# Shaping a nanobody against UDP-N-acetylglucosamine diphosphorylase

The target was UDP-N-acetylglucosamine diphosphorylase from Bacillales.

Target sequence: MISLAKHIDYREFRHKKFVSKYDTKPWEILNNLSDYILQITAGNINSDPYIAEKNAYINNENIFIGKGTIIESGAYIKGPAYIGENVRIRSGAYIRENVIIGDNCKVGHASEIKNSILFDGLNASHFNYVGDSIVGKDVNLGAGVVCSNYKNLPYGSNISLYTFEGRIETGRNLFGAIIGDGCKIGCNSVLNPGSFLEESVITYSNINIRGYIEKNTIIKK

Starting nanobody, numbered sequentially rather than by an antibody scheme: EVQLVESGGGLVQPGGSLRLSCAASGFTDDYGIDYWVRQAPGKGLEWVSEINFLIDSTKYPDSVKGRFTISRDNAKNTLYLQMNSLRPEDTAVYYCAKAVVLRGRRRRDYRGQGTLVTVSS

Backbone model:
Amino acid sequence: MISLAKHIDYREFRHKKFVSKYDTKPWEILNNLSDYILQITAGNINSDPYIAEKNAYINNENIFIGKGTIIESGAYIKGPAYIGENVRIRSGAYIRENVIIGDNCKVGHASEIKNSILFDGLNASHFNYVGDSIVGKDVNLGAGVVCSNYKNLPYGSNISLYTFEGRIETGRNLFGAIIGDGCKIGCNSVLNPGSFLEESVITYSNINIRGYIEKNTIIKK
Amino acid sequence: EVQLVESGGGLVQPGGSLRLSCAASGFTDDYGIDYWVRQAPGKGLEWVSEINFLIDSTKYPDSVKGRFTISRDNAKNTLYLQMNSLRPEDTAVYYCAKAVVLRGRRRRDYRGQGTLVTVSS
């Protein structure tokens, strides 16, 4: 039986109570992000100080932005979203619906995040797409890394999560990757739908990642 | 049927303390925002505290910060407001409230009947 806690240490994560409910069925996080975010953003009576540059667009419903976060001109935050403390959201970043961003993350130029939970210290600094994914602490996504979330064969088919015990049907037709803590993914690599990387995986550039990758693996080709 | 019932109000001298309780019933164990508002005589509603149990966050306006403490006992489904260093201007009817997100993404706020706090010499 899989356990998310084995690969992403969420004990100090702000959203640990939510995450722990789905520890053995982590794809269910993605099914429940919308309701959870709406609940935790319902009481916006006091705002912590953050900086939004003049031409940053922040939709005015169900978006929380933590203390010390800086949002550059040209960024677009659609929401619903909960953005943590000391996050850097760079020019041209696109934060779509149902996004949780932990503390000290970077979402950089032309990076797009959708229906995903990003743990503390995640870097998606350049031209990234992260859809329907769970990304562990201190992961670095090299420039141009894509978490592909949709199958073309069969078109729109159900996506399984790959594990060391085999495939688990998620019931989802949109599902990217689960990426354990500390992974470093080389530039222009693609994580195929349902990929599961345990902690501390490192890849070279331009790698086509598919399936289950155990901890401390280095993928060169 | 959902209910919120406040208790613990009363007459207290300036500088004194009171602890308000709010018993909640009829709610599923929903993940939402619990808060307190007050209404002084002849005034509108004023927010005085908020707790989000899901992320262990509390918030207070400057008028009560450092004097009031909100807490929740999830096992008893009870919200508390500890009020210390009370001042005559804290005299009000205090209401507990809960904001939940219903099916269809609509926010719904529930509020109790209130409990009177009088701070007077």

Every structure and verdict on binding here came from modeling the interface, not from measurement.

## Step 1: Tyr31→Phe/Gly32→Ala/Arg107→Phe

With two swaps in CDR1 and one in CDR3, the nanobody was predicted to bind worse. Its Tyr31 had rested against target Gln39, while Arg107 had touched target Ala42 and hydrogen-bonded to its backbone. Neither phenylalanine held a steady contact, and position 32 still only grazed Gln39. The nanobody also shifted on the target, making blame hard to assign. The starting design remained the parent sequence, the best so far and the base for new swaps.

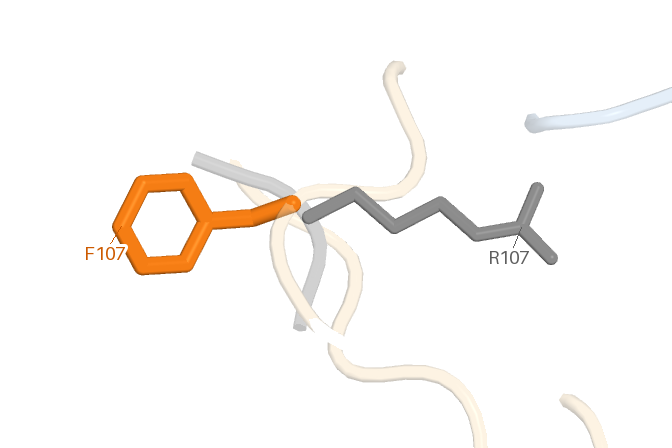
Arg107→Phe with the old binder overlaid on the new pose, old side chain gray and new orange; target residues, blue in close-ups, are too distant to appear. In every panel, a dashed line is a polar contact in that particular model; the description keeps to bonds found in a majority of the models.

## Step 2: Tyr31→Phe/Arg107→Tyr

This pair was predicted to be damaging and was dropped. Phe31 again lost target Gln39. Tyr107 lay against target Ala42 and Gly43 but lacked arginine's hydrogen bond. Either loss could have mattered.

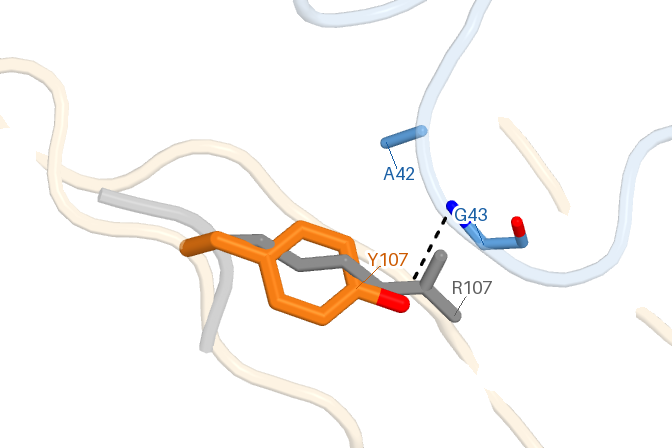
Arg107→Tyr beside target Ala42 and Gly43.

## Step 3: Tyr31→Ala/Arg107→Tyr

These swaps were predicted to be tolerated, with no gain, so the parent sequence stayed. Ala31 kept the contact with target Gln39, and Tyr107 touched target Ala42. Only position 31 differed from step 2, so alanine suited it better than phenylalanine, probably by staying against Gln39. A ring was apparently unnecessary there.

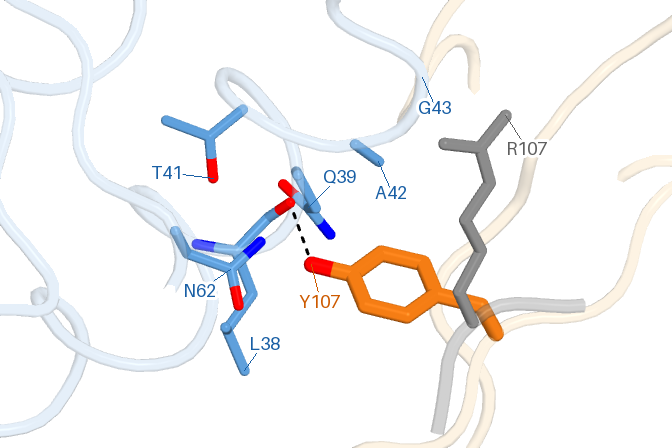
Arg107→Tyr near target Thr41, Ala42, Gly43 and Asn62.

## Step 4: Leu54→Phe/Val101→Phe

By the model, this variant was less likely to bind, and it was discarded. In the parent sequence, Leu54 of CDR2 met target Tyr36 and Ile40, and Val101 of CDR3 met target Leu38 and Gln39. One or both rings may have been too bulky, but the variant could not be placed reliably, leaving its contacts unknown.

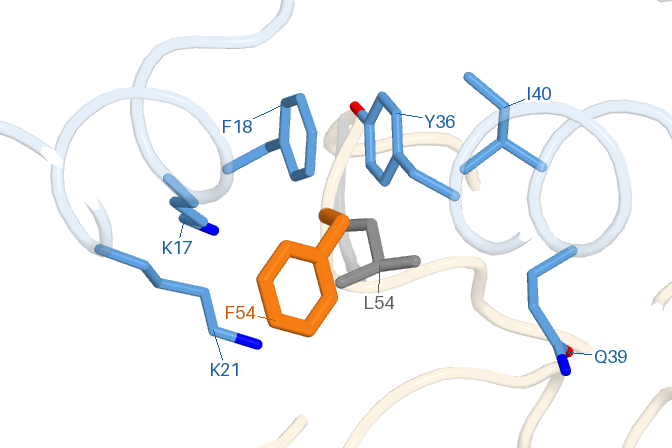
Leu54→Phe among target Lys17, Phe18, Tyr36 and Ile40.

## Step 5: Asn52→Ile/Phe53→Tyr

The nanobody carrying these CDR2 swaps was predicted to bind more tightly. Asn52 had hydrogen-bonded to the backbone of target Ile40; Ile52 packed against that residue instead, and binder Ile55 now reached it too. Tyr53 kept the backbone hydrogen bond to target Lys17 and added packing against it. Better nonpolar contact plausibly outweighed the lost bond, though neither swap was tested alone. Both entered the parent sequence.

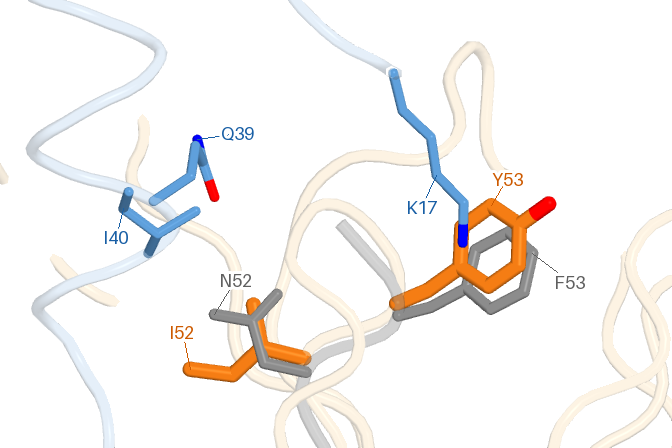
Asn52→Ile/Phe53→Tyr with target Lys17, Gln39 and Ile40.

## Step 6: Ile33→Leu/Leu54→Glu

Weaker binding was predicted, and neither swap was kept. In CDR1, Leu33 touched target Gly43 where isoleucine had touched Ala42. Glu54 still lay against target Tyr36, but placing a charge in a formerly hydrophobic contact may have been costly. A new hydrogen bond from binder Tyr31 to target Lys21 did not compensate.

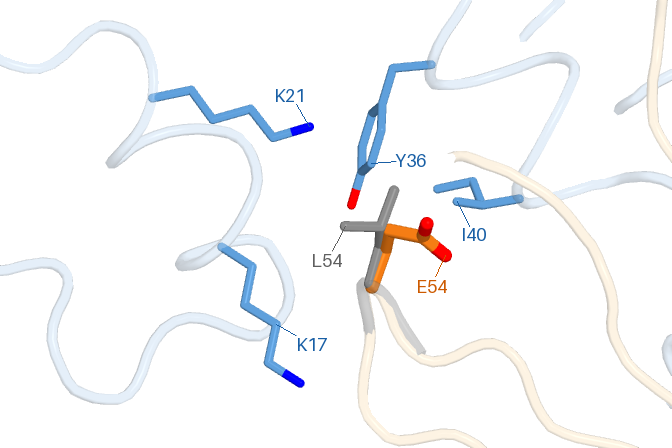
Leu54→Glu near target Lys17, Lys21, Tyr36 and Ile40.

## Step 7: Asp30→Pro/Arg105→Lys

Predicted binding was about the same, and the parent sequence stood. Position 30 in CDR1 had no lasting target contact before or after. In CDR3, Lys105 kept arginine's contact with target Leu38 but not with Pro80. One long, positive side chain seemed able to stand in for another.

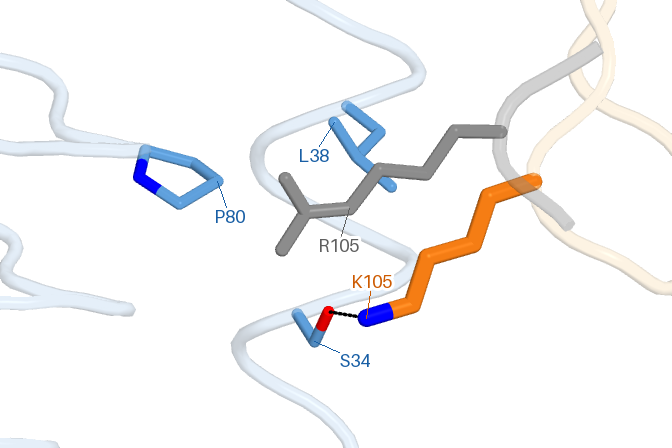
Arg105→Lys beside target Ser34, Leu38 and Pro80.

## Step 8: Asp30→Ser/Ile55→Arg

This combination was predicted to be severely damaging and was rejected. Ile55 of CDR2 had nestled against target Arg14, Ile40 and Tyr82. No trustworthy pose emerged for the variant, but arginine would bring extra length and a positive charge next to Arg14. Since binder Asp30 had made no steady contact, position 55 was the likelier cause.

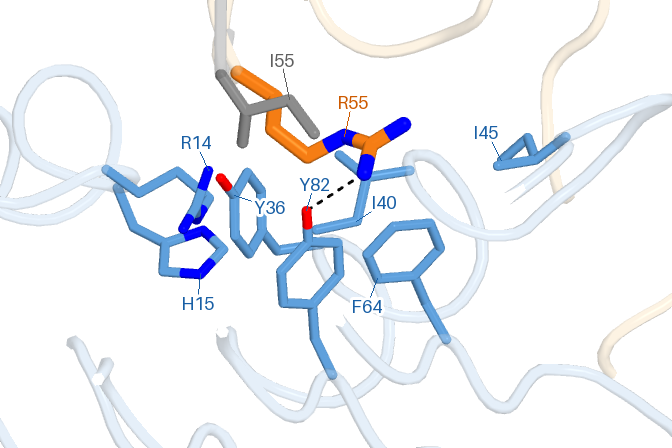
Ile55→Arg among target Arg14, Ile40, Phe64 and Tyr82.

## Step 9: Ile33→Val/Arg103→Lys

Together these swaps were predicted to be advantageous. Val33 touched both Ala42 and Gly43 in a target loop, where isoleucine had reached only Ala42, and binder Glu50 also gained contact with Gly43. Binder Lys59 lost a hydrogen bond to the backbone of target Asn46. Position 103 in CDR3 held no steady contact in either form, so the smaller valine may have helped by letting the loop sit closer. Both swaps were carried forward.

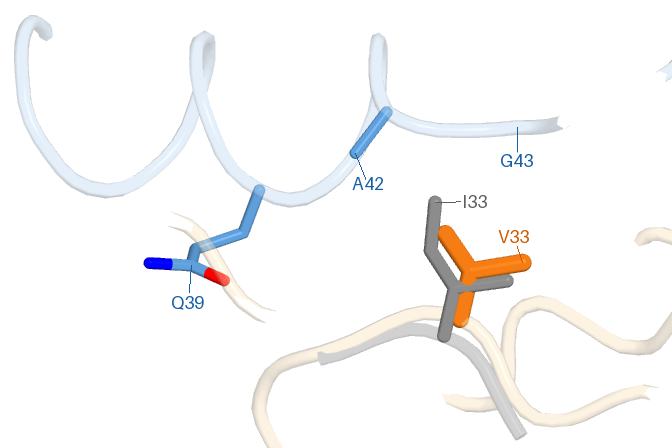
Ile33→Val with target Gln39, Ala42 and Gly43.

## Step 10: Val33→Ala/Tyr53→Ala

The double alanine variant was predicted to bind more weakly and was set aside. Ala33 only brushed target Gln39 and Gly43, giving up valine's packing on the loop. Ala53 retained the hydrogen bond to target Lys17, which used the binder's backbone, but lost the packing tyrosine had supplied. Both side chains were probably too short to fill their places.

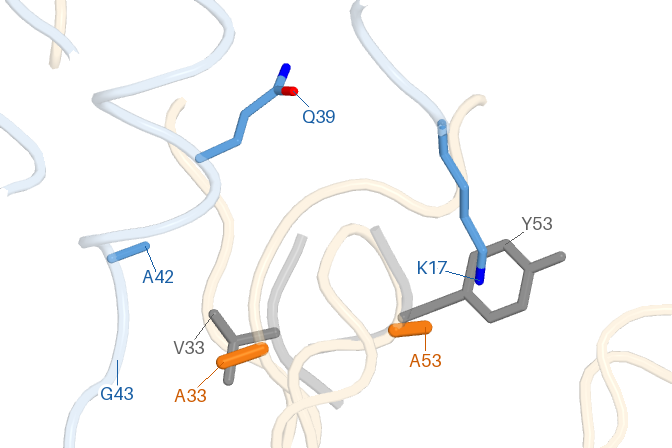
Val33→Ala/Tyr53→Ala with target Lys17, Gln39, Ala42 and Gly43.

## Step 11: Ile52→Val/Arg105→Tyr

The model judged this design less likely to bind, leaving the parent sequence unchanged. Val52 still met target Ile40, though with one carbon fewer. Tyr105 kept target Leu38 but lost Pro80, and binder framework residue Trp47 parted from target Ile45. Losing Pro80 had been tolerated in step 7, so thinner packing or the missing positive charge seemed better explanations.

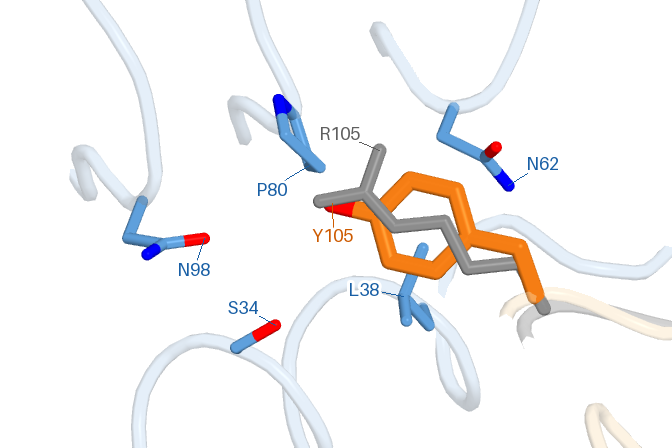
Arg105→Tyr near target Ser34, Leu38, Asn62 and Pro80.

## Step 12: Glu50→Ile/Val101→Ser

These swaps were predicted to be damaging and were not retained. Glu50 of CDR2 had touched target Gly43 and Ile45 and hydrogen-bonded to the backbone of Asn44; the nonpolar Ile50 kept only Ile45. Ser101 stayed on target Leu38 but exchanged a backbone hydrogen bond to Gln39 for a bond to Asn62. The pose shifted, and binder Tyr31, Val33 and Trp47 lost contacts, suggesting that the original bonds had helped align the interface.

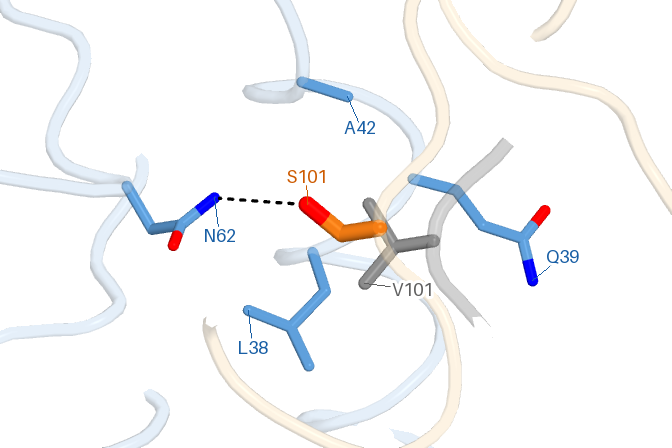
Val101→Ser among target Leu38, Gln39, Ala42 and Asn62.

## Step 13: Ile55→Asp/Val100→Ser

Far worse binding was predicted, and the parent sequence was kept. The model found no dependable pose. Val100 of CDR3 had only skimmed target Gln39, so suspicion again fell on position 55. Aspartate might seem a partner for target Arg14, but it would poorly replace isoleucine's hydrophobic contact with target Ile40 and Tyr82.

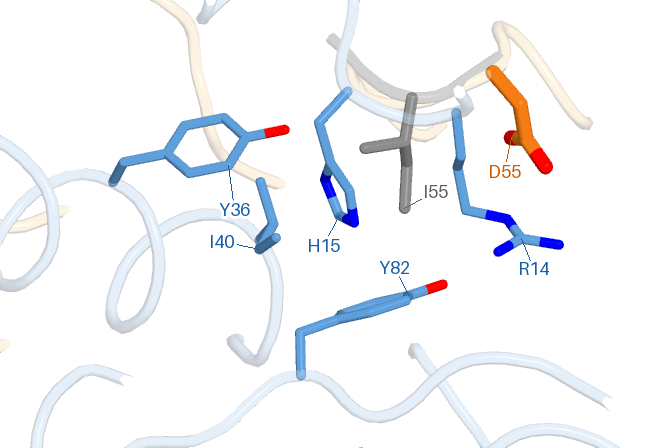
Ile55→Asp near target Arg14, Ile40 and Tyr82.

## Step 14: Val33→Ser/Leu54→Asp

This variant was predicted to bind much more weakly and was dropped. Ser33 lost target Ala42 and scarcely reached Gly43. Asp54 replaced leucine's packing on target Tyr36 with glancing contacts, forming no salt bridge despite nearby Arg14 and Lys17. Binder Lys59, Arg105 and Arg107 also lost contacts. Short polar side chains appeared ill suited to one or both sites.

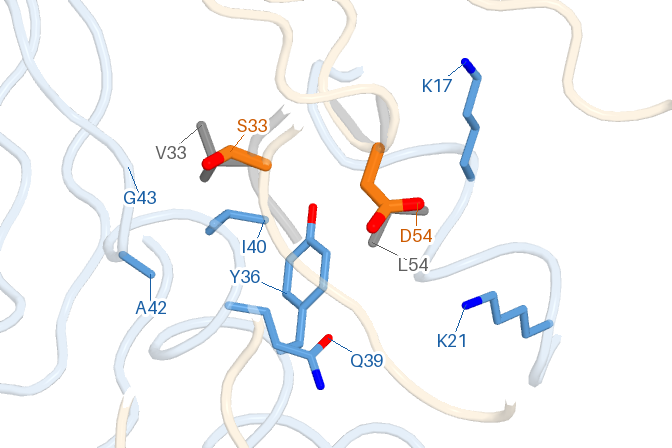
Val33→Ser/Leu54→Asp with target Lys17, Tyr36, Ile40, Ala42 and Gly43.

## Step 15: Tyr31→Ile/Asp56→Ser/Ala99→Arg

With one swap in each CDR, the nanobody was predicted to bind better. Ile31 preserved the contact with target Gln39, while Ser56 gave up a salt bridge to target Lys17. Where Ala99 had hardly reached target Ala42, the longer Arg99 packed against it and hydrogen-bonded to its backbone. Binder Arg107 traded bonds to target Ala42 and Asn44 for one to the Thr41 backbone, and binder Lys59 gained target Phe64. Arg99 was a plausible contributor, but its effect was not isolated. All three swaps joined the parent sequence.

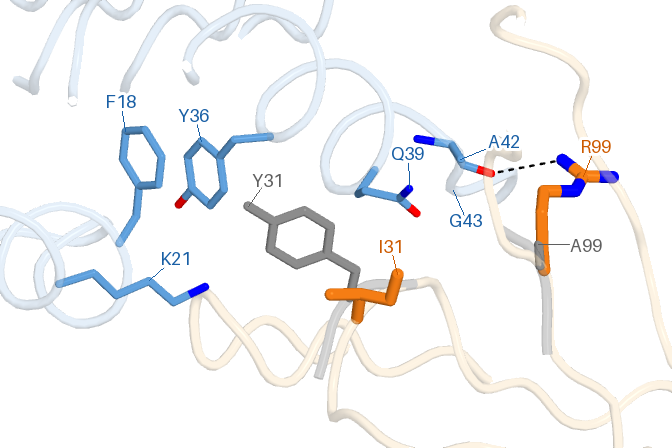
Tyr31→Ile/Ala99→Arg with target Tyr36, Gln39, Ala42 and Gly43.

## Step 16: Ile55→Thr/Arg99→Ala

By the model, this design was far less likely to bind, so it was rejected. Its placement was too uncertain to read contacts from. The swaps removed the arginine that held target Ala42 and put a smaller, more polar residue where Ile55 had met target Arg14, Ile40 and Tyr82. Earlier designs had docked with Ala99, which pointed toward threonine, although both swaps may have contributed.

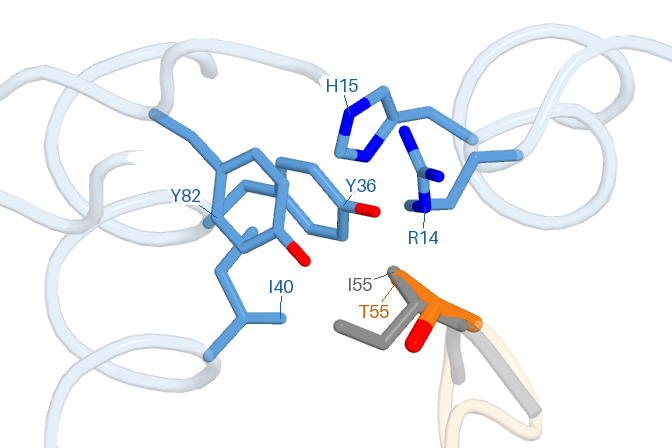
Ile55→Thr among target Arg14, His15, Ile40 and Tyr82.

## The final design and what the target wants

The design from step 15 was the best overall, with a confidently modeled interface, and was predicted to bind far better than the start. It carried Tyr31→Ile/Ile33→Val/Asn52→Ile/Phe53→Tyr/Asp56→Ser/Ala99→Arg/Arg103→Lys.

Final sequence: EVQLVESGGGLVQPGGSLRLSCAASGFTDDIGVDYWVRQAPGKGLEWVSEIIYLISSTKYPDSVKGRFTISRDNAKNTLYLQMNSLRPEDTAVYYCAKRVVLKGRRRRDYRGQGTLVTVSS

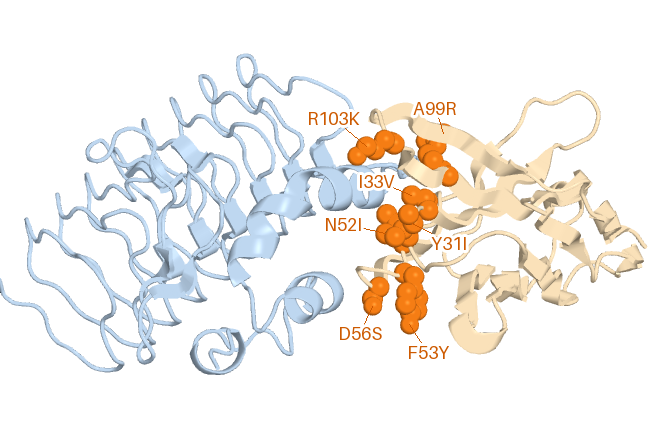
The final complex, target pale blue and binder pale orange, with side chains that differ from the start as orange spheres.

The predictions favored a largely hydrophobic CDR2: Ile52 on target Ile40, Tyr53 along Lys17, Leu54 on Tyr36, and Ile55 against Arg14, Ile40 and Tyr82. In CDR1 they favored aliphatic side chains, with Ile31 on target Gln39 and the compact Val33 on Ala42 and Gly43.

They also favored hydrogen bonds to the target backbone between Thr41 and Ile45, supplied by the binder's long polar Glu50, Arg99 and Arg107. Around these, binder Val101 and Arg105 covered target Leu38, while binder Trp47, Lys59 and Pro61 gathered on target Ile45.

The predictions disfavored designs with polar or charged residues at binder position 55, acidic or aromatic ones at 54, very small ones at 33, phenylalanine at 31, or replacements for Glu50 and Val101. Because swaps always came in groups, these preferences remained inferences, firmest where a pattern recurred, as at position 55.